# Designing a minibinder for a putative DnaT-like domain-containing protein

The target is a putative DnaT-like domain-containing protein from bacteria.

Target sequence: MSVTLTDDNSYVALDDANTYFNERLNVQSWDEAEDDDKKRALIMATTALDNLNFAGSKTDADQTLQFPRYDDASIPTEIEQATYESALALLDGVDIEFEKETMNLTEQRIGGVKVGYDSIVPAEHIIAGIPSYKAWLLLKPFLLSPDDIELFRI

Starting binder sequence: SSESSNEVYLRYLEKFIDFMKERKPDGPSDEEIEQLLDEFLDEQGAAPQFRKNFRRYIREIFGLQ

Structure prediction before any mutation:
Amino acid sequence: MSVTLTDDNSYVALDDANTYFNERLNVQSWDEAEDDDKKRALIMATTALDNLNFAGSKTDADQTLQFPRYDDASIPTEIEQATYESALALLDGVDIEFEKETMNLTEQRIGGVKVGYDSIVPAEHIIAGIPSYKAWLLLKPFLLSPDDIELFRI
Amino acid sequence: SSESSNEVYLRYLEKFIDFMKERKPDGPSDEEIEQLLDEFLDEQGAAPQFRKNFRRYIREIFGLQ
Repeated sequence: MSVTLTDDNSYVALDDANTYFNERLNVQSWDEAEDDDKKRALIMATTALDNLNFAGSKTDADQTLQFPRYDDASIPTEIEQATYESALALLDGVDIEFEKETMNLTEQRIGGVKVGYDSIVPAEHIIAGIPSYKAWLLLKPFLLSPDDIELFRI
Repeated sequence: SSESSNEVYLRYLEKFIDFMKERKPDGPSDEEIEQLLDEFLDEQGAAPQFRKNFRRYIREIFGLQ
């Protein structure tokens, strides 16, 4: 029984992910993975993104995934690329639950320890459950921040 | 072993911080952190998988991307 990507479990298709990674450096984890594991990584990446608190509202209240939003008909390129980058990190062996736990423990035990003028602080993307810093940078503009007040969309 | 995996990472982080402070007491640059990390992992005799995972952990902590 093979893994199947659907509009309910993945932001992207496998062929589109293969196209993206053909143009990206440092894709050994993707190239070495079997198709079913590539699909599993895309599903897991989609789930990780969907746990975030995005600004606005779903285009269709009944849609399973958080995107599209704001009456858009399509998923932003940044969301697709963040899905690819997160999947790559997962195939590279990132265990996000372990990393979140370790990062929280790091902050608890040695938070504020300095190396020169730098302090040890938790990595935002790990605490948010995103396994790729590149993915995090793509996602941040879409997130509802504490400083954003978005009462209505006209 | 009774030490959890996260506690191993914290123990090695503390060792690496001491390693950096000995060599760059005024604080290393991002490039120097990467260089010192390679030297540290070599001195520890770190296996390939631990080198990969610990490097990722250090990069996340110090914002090295």

All structures and binding effects described here are computed, not measured.

## Design 1: P28F and R56H

The binder's loop residue Pro28 rests against the target's Val115. Arg56, in binder helix 3, touches the target's Val94 and forms a salt bridge with Glu99. Say we engineer P28F and R56H into the binder. Is the prediction a gain, a loss, or no real change in binding?

A large predicted loss, with no reliable placement of the binder. Histidine is shorter than arginine and mostly uncharged, so it probably gives up the salt bridge. Replacing proline may also reshape the loop, and the two effects cannot be separated.

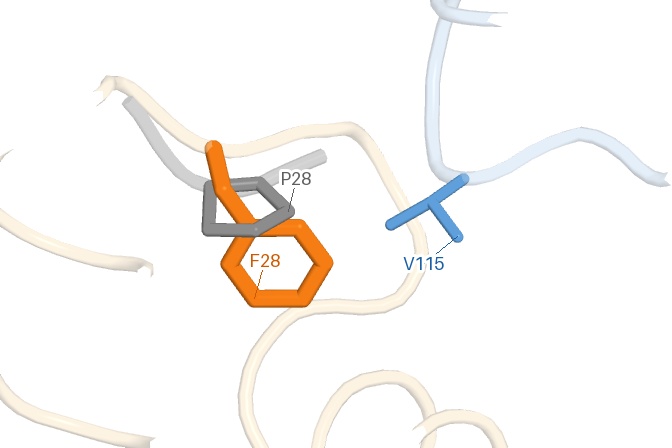
P28F overlaid on the earlier pose beside the target's Val115, with the old side chain gray, the new one orange and target residues blue. In every panel, a dashed line is a polar contact in that particular model; a bond that most other predictions lack is treated as absent in the text.

## Design 2: G27N

The binder's Gly27, in the same loop, only grazes the target's Gly116. Is G27N bad news for predicted binding?

No, it is neither good nor bad, and the starting binder remains the running best. Asn27 touches the target's Tyr117 and hydrogen-bonds to both the backbone and side chain of Asp118, but the binder's Pro28 loses contact with Val115. The gains and losses may simply cancel.

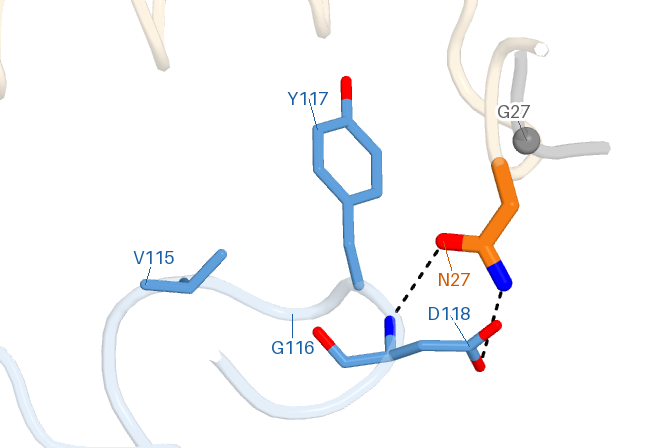
G27N with the target's Val115, Gly116, Tyr117 and Asp118.

## Design 3: F62I

Phe62, in binder helix 3, lies against the target's strand residues Val115 and Ile120. Is the F62I variant predicted to bind less well than the running best?

Yes, far weaker binding is predicted, and no dependable complex emerges. Isoleucine is still hydrophobic, but it is smaller and branches close to the backbone. This patch seems better suited to the reach and broad face of a ring.

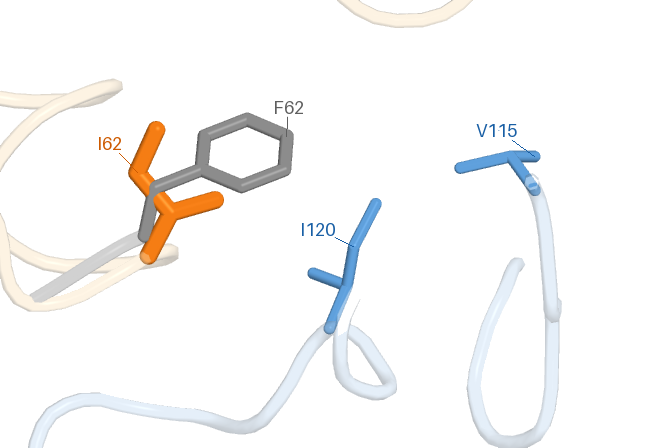
F62I with the target's Val115 and Ile120.

## Design 4: Y9F

Tyr9, in binder helix 1, touches the target's Phe98 and Thr102. Does the Y9F variant retain, exceed, or fall short of the predicted binding of the running best?

It falls far short, and its position on the target becomes uncertain. Only a hydroxyl is removed, and that group has no modelled hydrogen bond to the target, so the contacts do not explain the result.

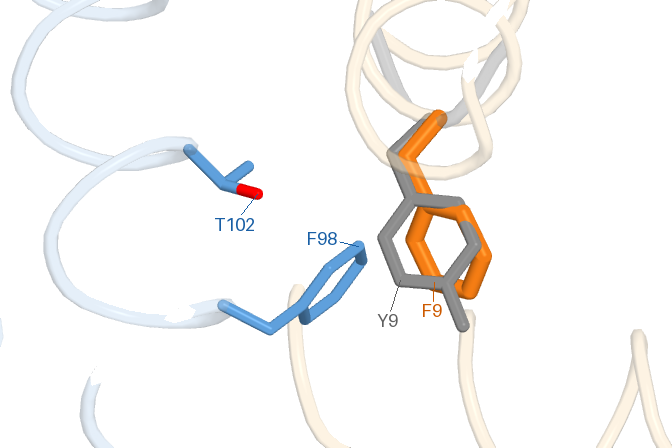
Y9F with the target's Phe98 and Thr102.

## Design 5: S5R and I61V

Ser5, in binder helix 1, touches the target's Phe98, while Ile61, in helix 3, sits against the target's Met103 and Ile120. Say we introduce S5R and I61V. Is a gain, a loss, or no real change in binding predicted?

A predicted gain, making this the running best. Arg5 keeps the Phe98 contact and adds a salt bridge to the target's Asp95. Val61 keeps both hydrophobic partners despite its smaller size, and the binder's Asn6 now touches the target's Glu101. A long, positive side chain plausibly suits this acidic stretch, though neither change is tested alone.

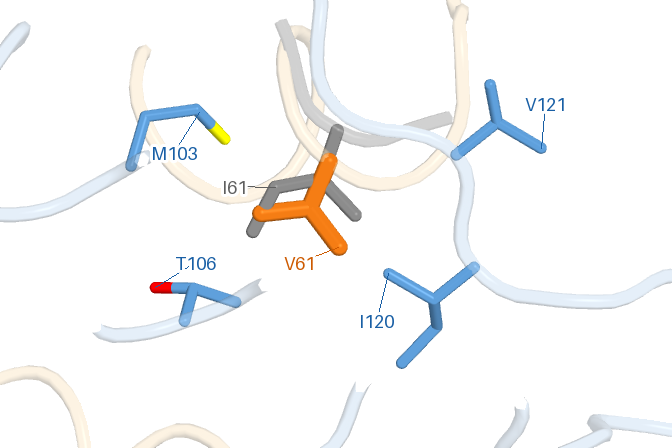
I61V with the target's Met103, Thr106, Ile120 and Val121.

## Design 6: N6P

The binder's Asn6, early in helix 1, touches the target's Phe98 and Glu101 and hydrogen-bonds to Thr102. Is N6P bad news for predicted binding?

No, it is good news, and N6P joins S5R and I61V in the running best. Pro6 gives up the hydrogen bond but lies against all three residues, and the binder's Leu10 gains contact with the target's Ile110. Proline is often tolerated near the start of a helix, and its compact, nonpolar ring may fit this surface more snugly.

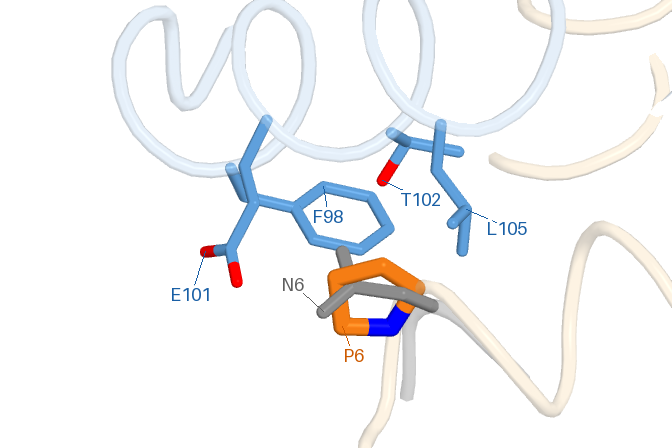
N6P with the target's Phe98, Glu101, Thr102 and Leu105.

## Design 7: L10W and R56V

Leu10, in binder helix 1, nestles among the target's Leu105, Thr106, Arg109 and Ile110. The binder's Arg56 now touches Val94, pairs with Glu99 and hydrogen-bonds to the backbone of Pro131. Is weaker binding predicted with L10W and R56V?

Yes, much weaker binding is predicted, with no trustworthy arrangement of the two proteins. Tryptophan may be too bulky for the space leucine fills, and valine can make neither of arginine's polar interactions. Either could be responsible.

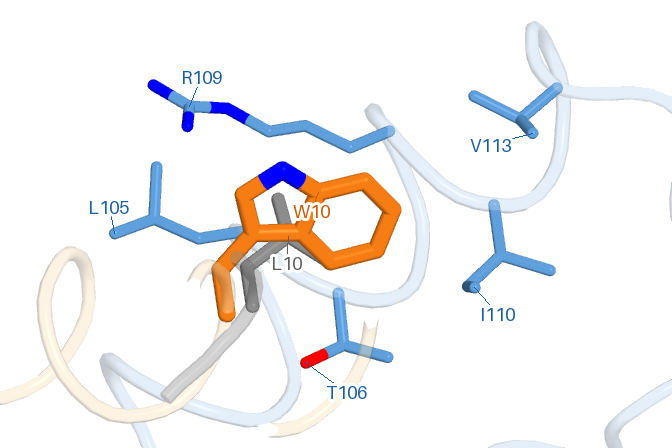
L10W with the target's Leu105, Thr106, Arg109, Ile110 and Val113.

## Design 8: P6L, Y9F, D30R and Y57I

The binder's Pro6 and Tyr9 both touch the target's Phe98. Asp30, in binder helix 2, sits near the like-charged Asp118. Tyr57, in helix 3, contacts the target's Thr102 and Met103 and hydrogen-bonds to Thr106. Does a variant with P6L, Y9F, D30R and Y57I retain, exceed, or fall short of the running best's predicted binding?

It falls far short, and the binder shifts. Leu6 trades Thr102 for Leu105, Phe9 touches Phe98 and Thr102, and Arg30 only brushes Asp118 and Ser119. Ile57 moves toward Phe98 and Glu99 and has no hydroxyl for Thr106. A new salt bridge between the binder's Glu14 and the target's Arg109 evidently does not compensate. Y9F has already fared badly alone, so the other changes are hard to judge.

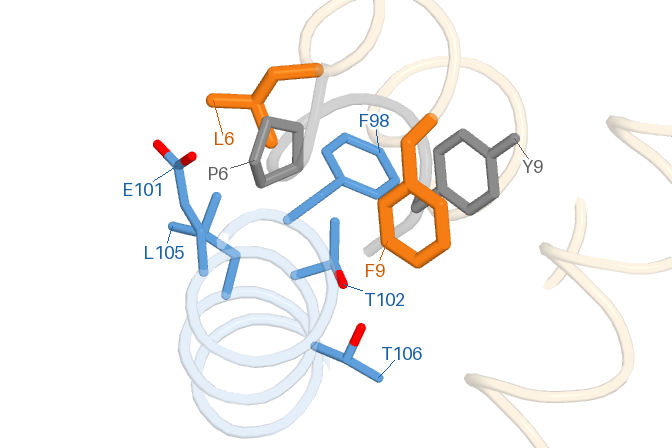
P6L and Y9F with the target's Phe98, Glu101, Thr102, Leu105 and Thr106.

## Design 9: Y9M and F62Q

The binder's Tyr9 leans on the target's Phe98, and its Phe62 covers Val115 and Ile120. Say we engineer in Y9M and F62Q. Does the prediction show a gain, a loss, or no real change in binding?

A predicted loss. Met9 touches Phe98 and Thr102, but Gln62 only skims Val115 and Val121, and the binder's Pro28 leaves Val115. Polar glutamine probably covers this hydrophobic patch poorly. The contacts do not explain why this pair costs less than either Y9F or F62I alone.

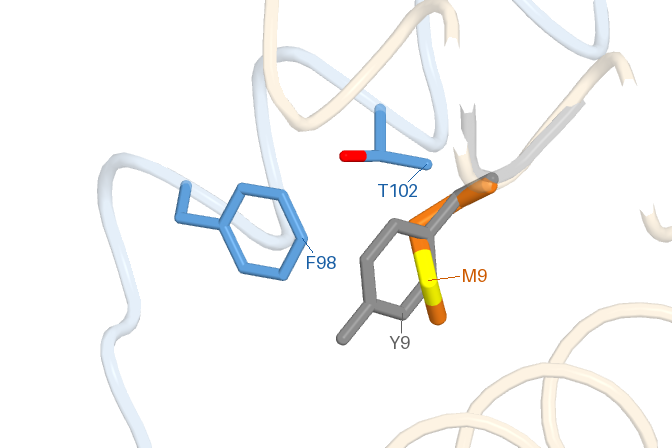
Y9M with the target's Phe98 and Thr102.

## Design 10: Y9W, L13M, R56E and Q65M

In binder helix 1, Tyr9 touches the target's Phe98 and Leu13 touches Ile110. The binder's Arg56 pairs with Glu99, while its terminal Gln65 has no lasting contact at this stage. Are Y9W, L13M, R56E and Q65M bad news for predicted binding?

Yes, very bad news, and the binder finds no convincing position. R56E would replace attraction to the target's Glu99 with repulsion, which makes it a likely contributor, though the other changes may share the blame.

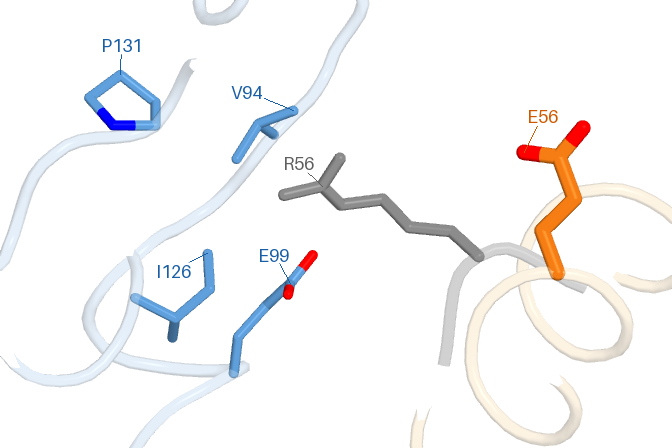
R56E with the target's Val94, Glu99, Ile126 and Pro131.

## Design 11: Q49E, K52R, E60N and L64I

In binder helix 3, Lys52 forms a salt bridge and a backbone hydrogen bond with the target's Asp92. The binder's Glu60 touches Ile126 but lies near the target's equally negative Glu99. Gln49, in the same helix, and Leu64, in the tail, make no steady target contact. Is weaker binding predicted with Q49E, K52R, E60N and L64I?

No, better binding is predicted, and all four changes enter the running best. Asn60 touches Ala123 and Ile126 without the repulsion from Glu99. Arg52 only grazes Asp92 and Gly93, while Glu49 and Ile64 stay clear of the target. Removing the charge clash is a plausible, though unisolated, explanation, and the Asp92 salt bridge appears dispensable here.

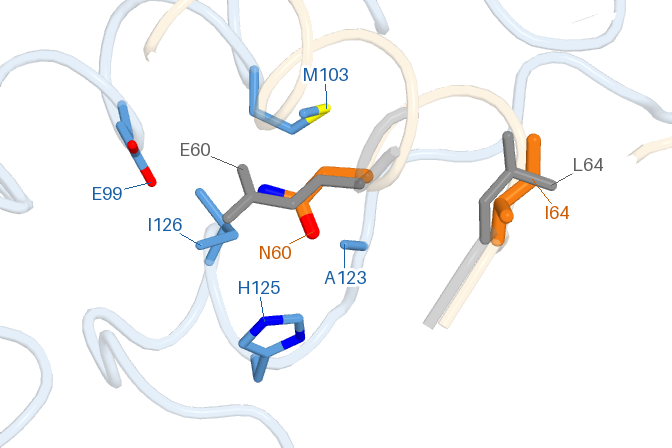
E60N and L64I with the target's Glu99, Met103, Ala123, His125 and Ile126.

## Design 12: R5I, P6I, Y57E and N60M

The binder's Arg5 pairs with the target's Asp95, Pro6 rests on Phe98, Glu101 and Thr102, Tyr57 hydrogen-bonds to Thr106, and Asn60 touches Ala123 and Ile126. With R5I, P6I, Y57E and N60M, does predicted binding match, exceed, or fall short of the running best?

It falls far short, with no credible bound structure. Ile5 cannot form the salt bridge, and Glu57 swaps an aromatic ring for a negative charge facing an acidic target helix. Both may contribute.

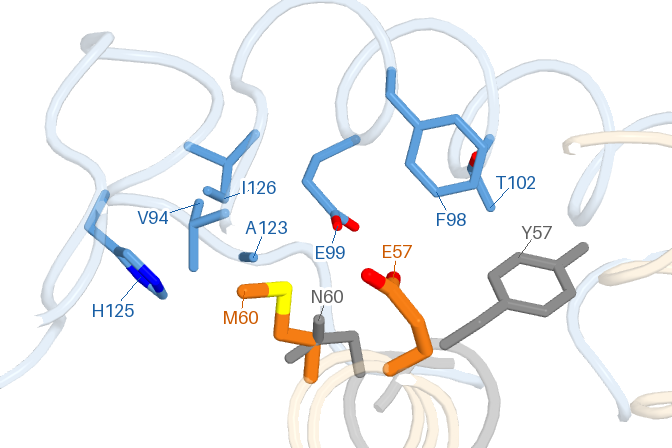
N60M and Y57E with the target's Glu99, Thr102, Ala123 and Ile126.

## Design 13: R56E, N60H, V61R and F62I

Along binder helix 3, Arg56 pairs with the target's Glu99 and Asn60 touches Ala123 and Ile126. Val61 contacts Met103 and Ile120, with a backbone-to-backbone hydrogen bond to Val121, and Phe62 covers Val115 and Ile120. Say we introduce R56E, N60H, V61R and F62I. Gain, loss, or no real change in predicted binding?

A large predicted loss, leaving the complex poorly defined. F62I has already proved costly alone. Glu56 would probably repel Glu99, and Arg61 would push a long, charged side chain into a hydrophobic site.

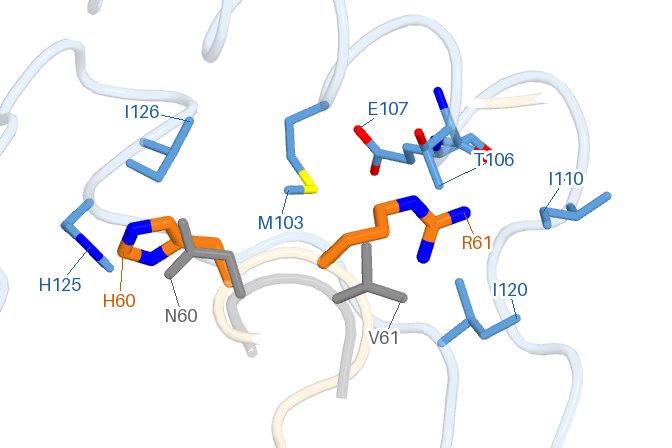
N60H and V61R overlaid on the earlier pose, with the target's Met103, Thr106, Ile120 and Ile126.

## Design 14: Y9R, R52T, Y57V and Q65Y

The binder's Tyr9 touches the target's Phe98, and Arg52 brushes Asp92 and Gly93. Tyr57 contacts Thr102, Met103 and Thr106, and Gln65 now rests on the target's Tyr133. Are Y9R, R52T, Y57V and Q65Y bad news for predicted binding?

Yes, the predicted drop is large, and the binder shifts. Arg9 still touches Phe98, Thr52 loses the target, and Tyr65 adds Ala123 and His125. Val57 moves toward Phe98 and Glu99, while the binder's Arg5 and Pro6 leave Phe98 and the Asp95 salt bridge breaks. Design 8 also shifts after losing both tyrosines, suggesting that one or both help position the binder.

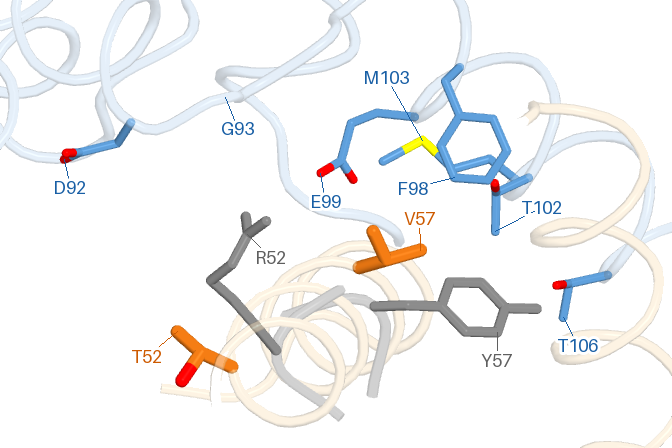
Y57V and R52T with the target's Asp92, Gly93, Phe98, Glu99, Thr102, Met103 and Thr106.

## Design 15: R5L, P6M, Y9N and L13A

The binder's Arg5, Pro6 and Tyr9 surround the target's Phe98, with Arg5 also reaching Asp95, and Leu13 touches Ile110. Is the R5L, P6M, Y9N and L13A variant predicted to bind less well than the running best?

Yes, far weaker binding is predicted, and no placement is reliable. Losing a salt bridge while shrinking two large side chains probably strips helix 1 of much of its grip.

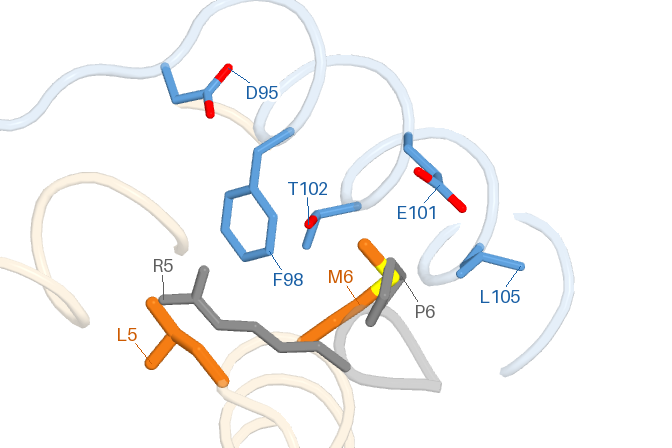
P6M and R5L with the target's Asp95, Phe98, Glu101, Thr102 and Leu105.

## Design 16: D30H, R52H, N60V and Q65L

The binder's Asp30 lies near the target's Asp118, Arg52 skims Asp92 and Gly93, Asn60 touches Ala123 and Ile126, and Gln65 meets Tyr133. Does a variant with D30H, R52H, N60V and Q65L retain, exceed, or fall short of the running best's predicted binding?

It falls short. His30 and His52 hardly reach Asp118 and Asp92, and Leu65 adds His125. Val60 touches Met103 instead of Ala123 and Ile126, and the binder's Val61 loses its backbone hydrogen bond to Val121. That disturbance at the end of helix 3 may outweigh any relief of repulsion at position 30.

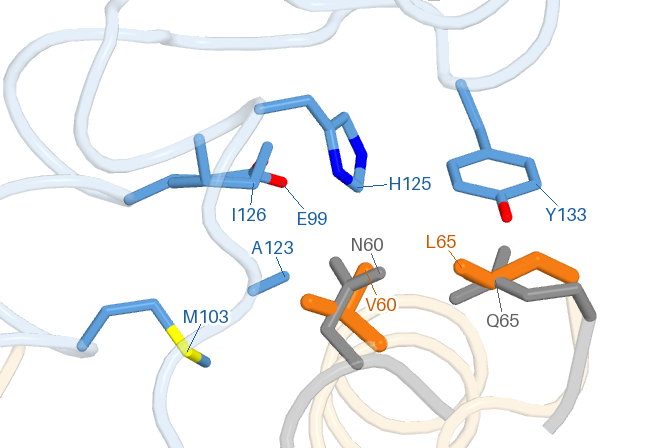
N60V and Q65L with the target's Met103, Ala123, His125, Ile126 and Tyr133.

## What the predictions favor

The best overall is design 11, carrying S5R, N6P, Q49E, K52R, E60N, I61V and L64I. Its interface is modelled with confidence, and it is predicted to bind far better than the starting binder.

Final binder sequence: SSESRPEVYLRYLEKFIDFMKERKPDGPSDEEIEQLLDEFLDEQGAAPEFRRNFRRYIRNVFGIQ

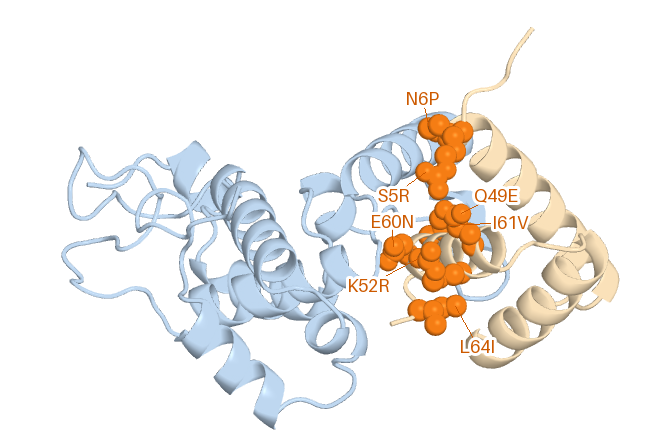
The whole final complex, with the target pale blue, the binder pale orange and side chains that differ from the start as orange spheres.

On binder helix 1, the predictions favor a positive Arg5 for the target's Asp95, with compact Pro6 and Tyr9 against Phe98. Proline is the only gain shown by a single change, and even phenylalanine is a poor substitute for Tyr9. Medium-sized hydrophobic side chains, Leu10 and Leu13, continue the interface to the target's Ile110.

On helix 3, they favor a positive Arg56 and a neutral, polar Asn60 near the target's Glu99, with Tyr57 hydrogen-bonding to Thr106. Small, hydrophobic Val61 and aromatic Phe62 cover the target's Met103, Val115 and Ile120. Every variant replacing Arg56 or Tyr57 has much weaker predicted binding, although always alongside other changes.

The predictions argue against negative charge near the target's Glu99, polar or charged side chains on its Val115 and Ile120 patch, and replacing the binder's aromatic residues at 9, 57 and 62. Extra contacts at the edges, such as those from positions 27 and 65, bring no evident predicted benefit in the designs that add them.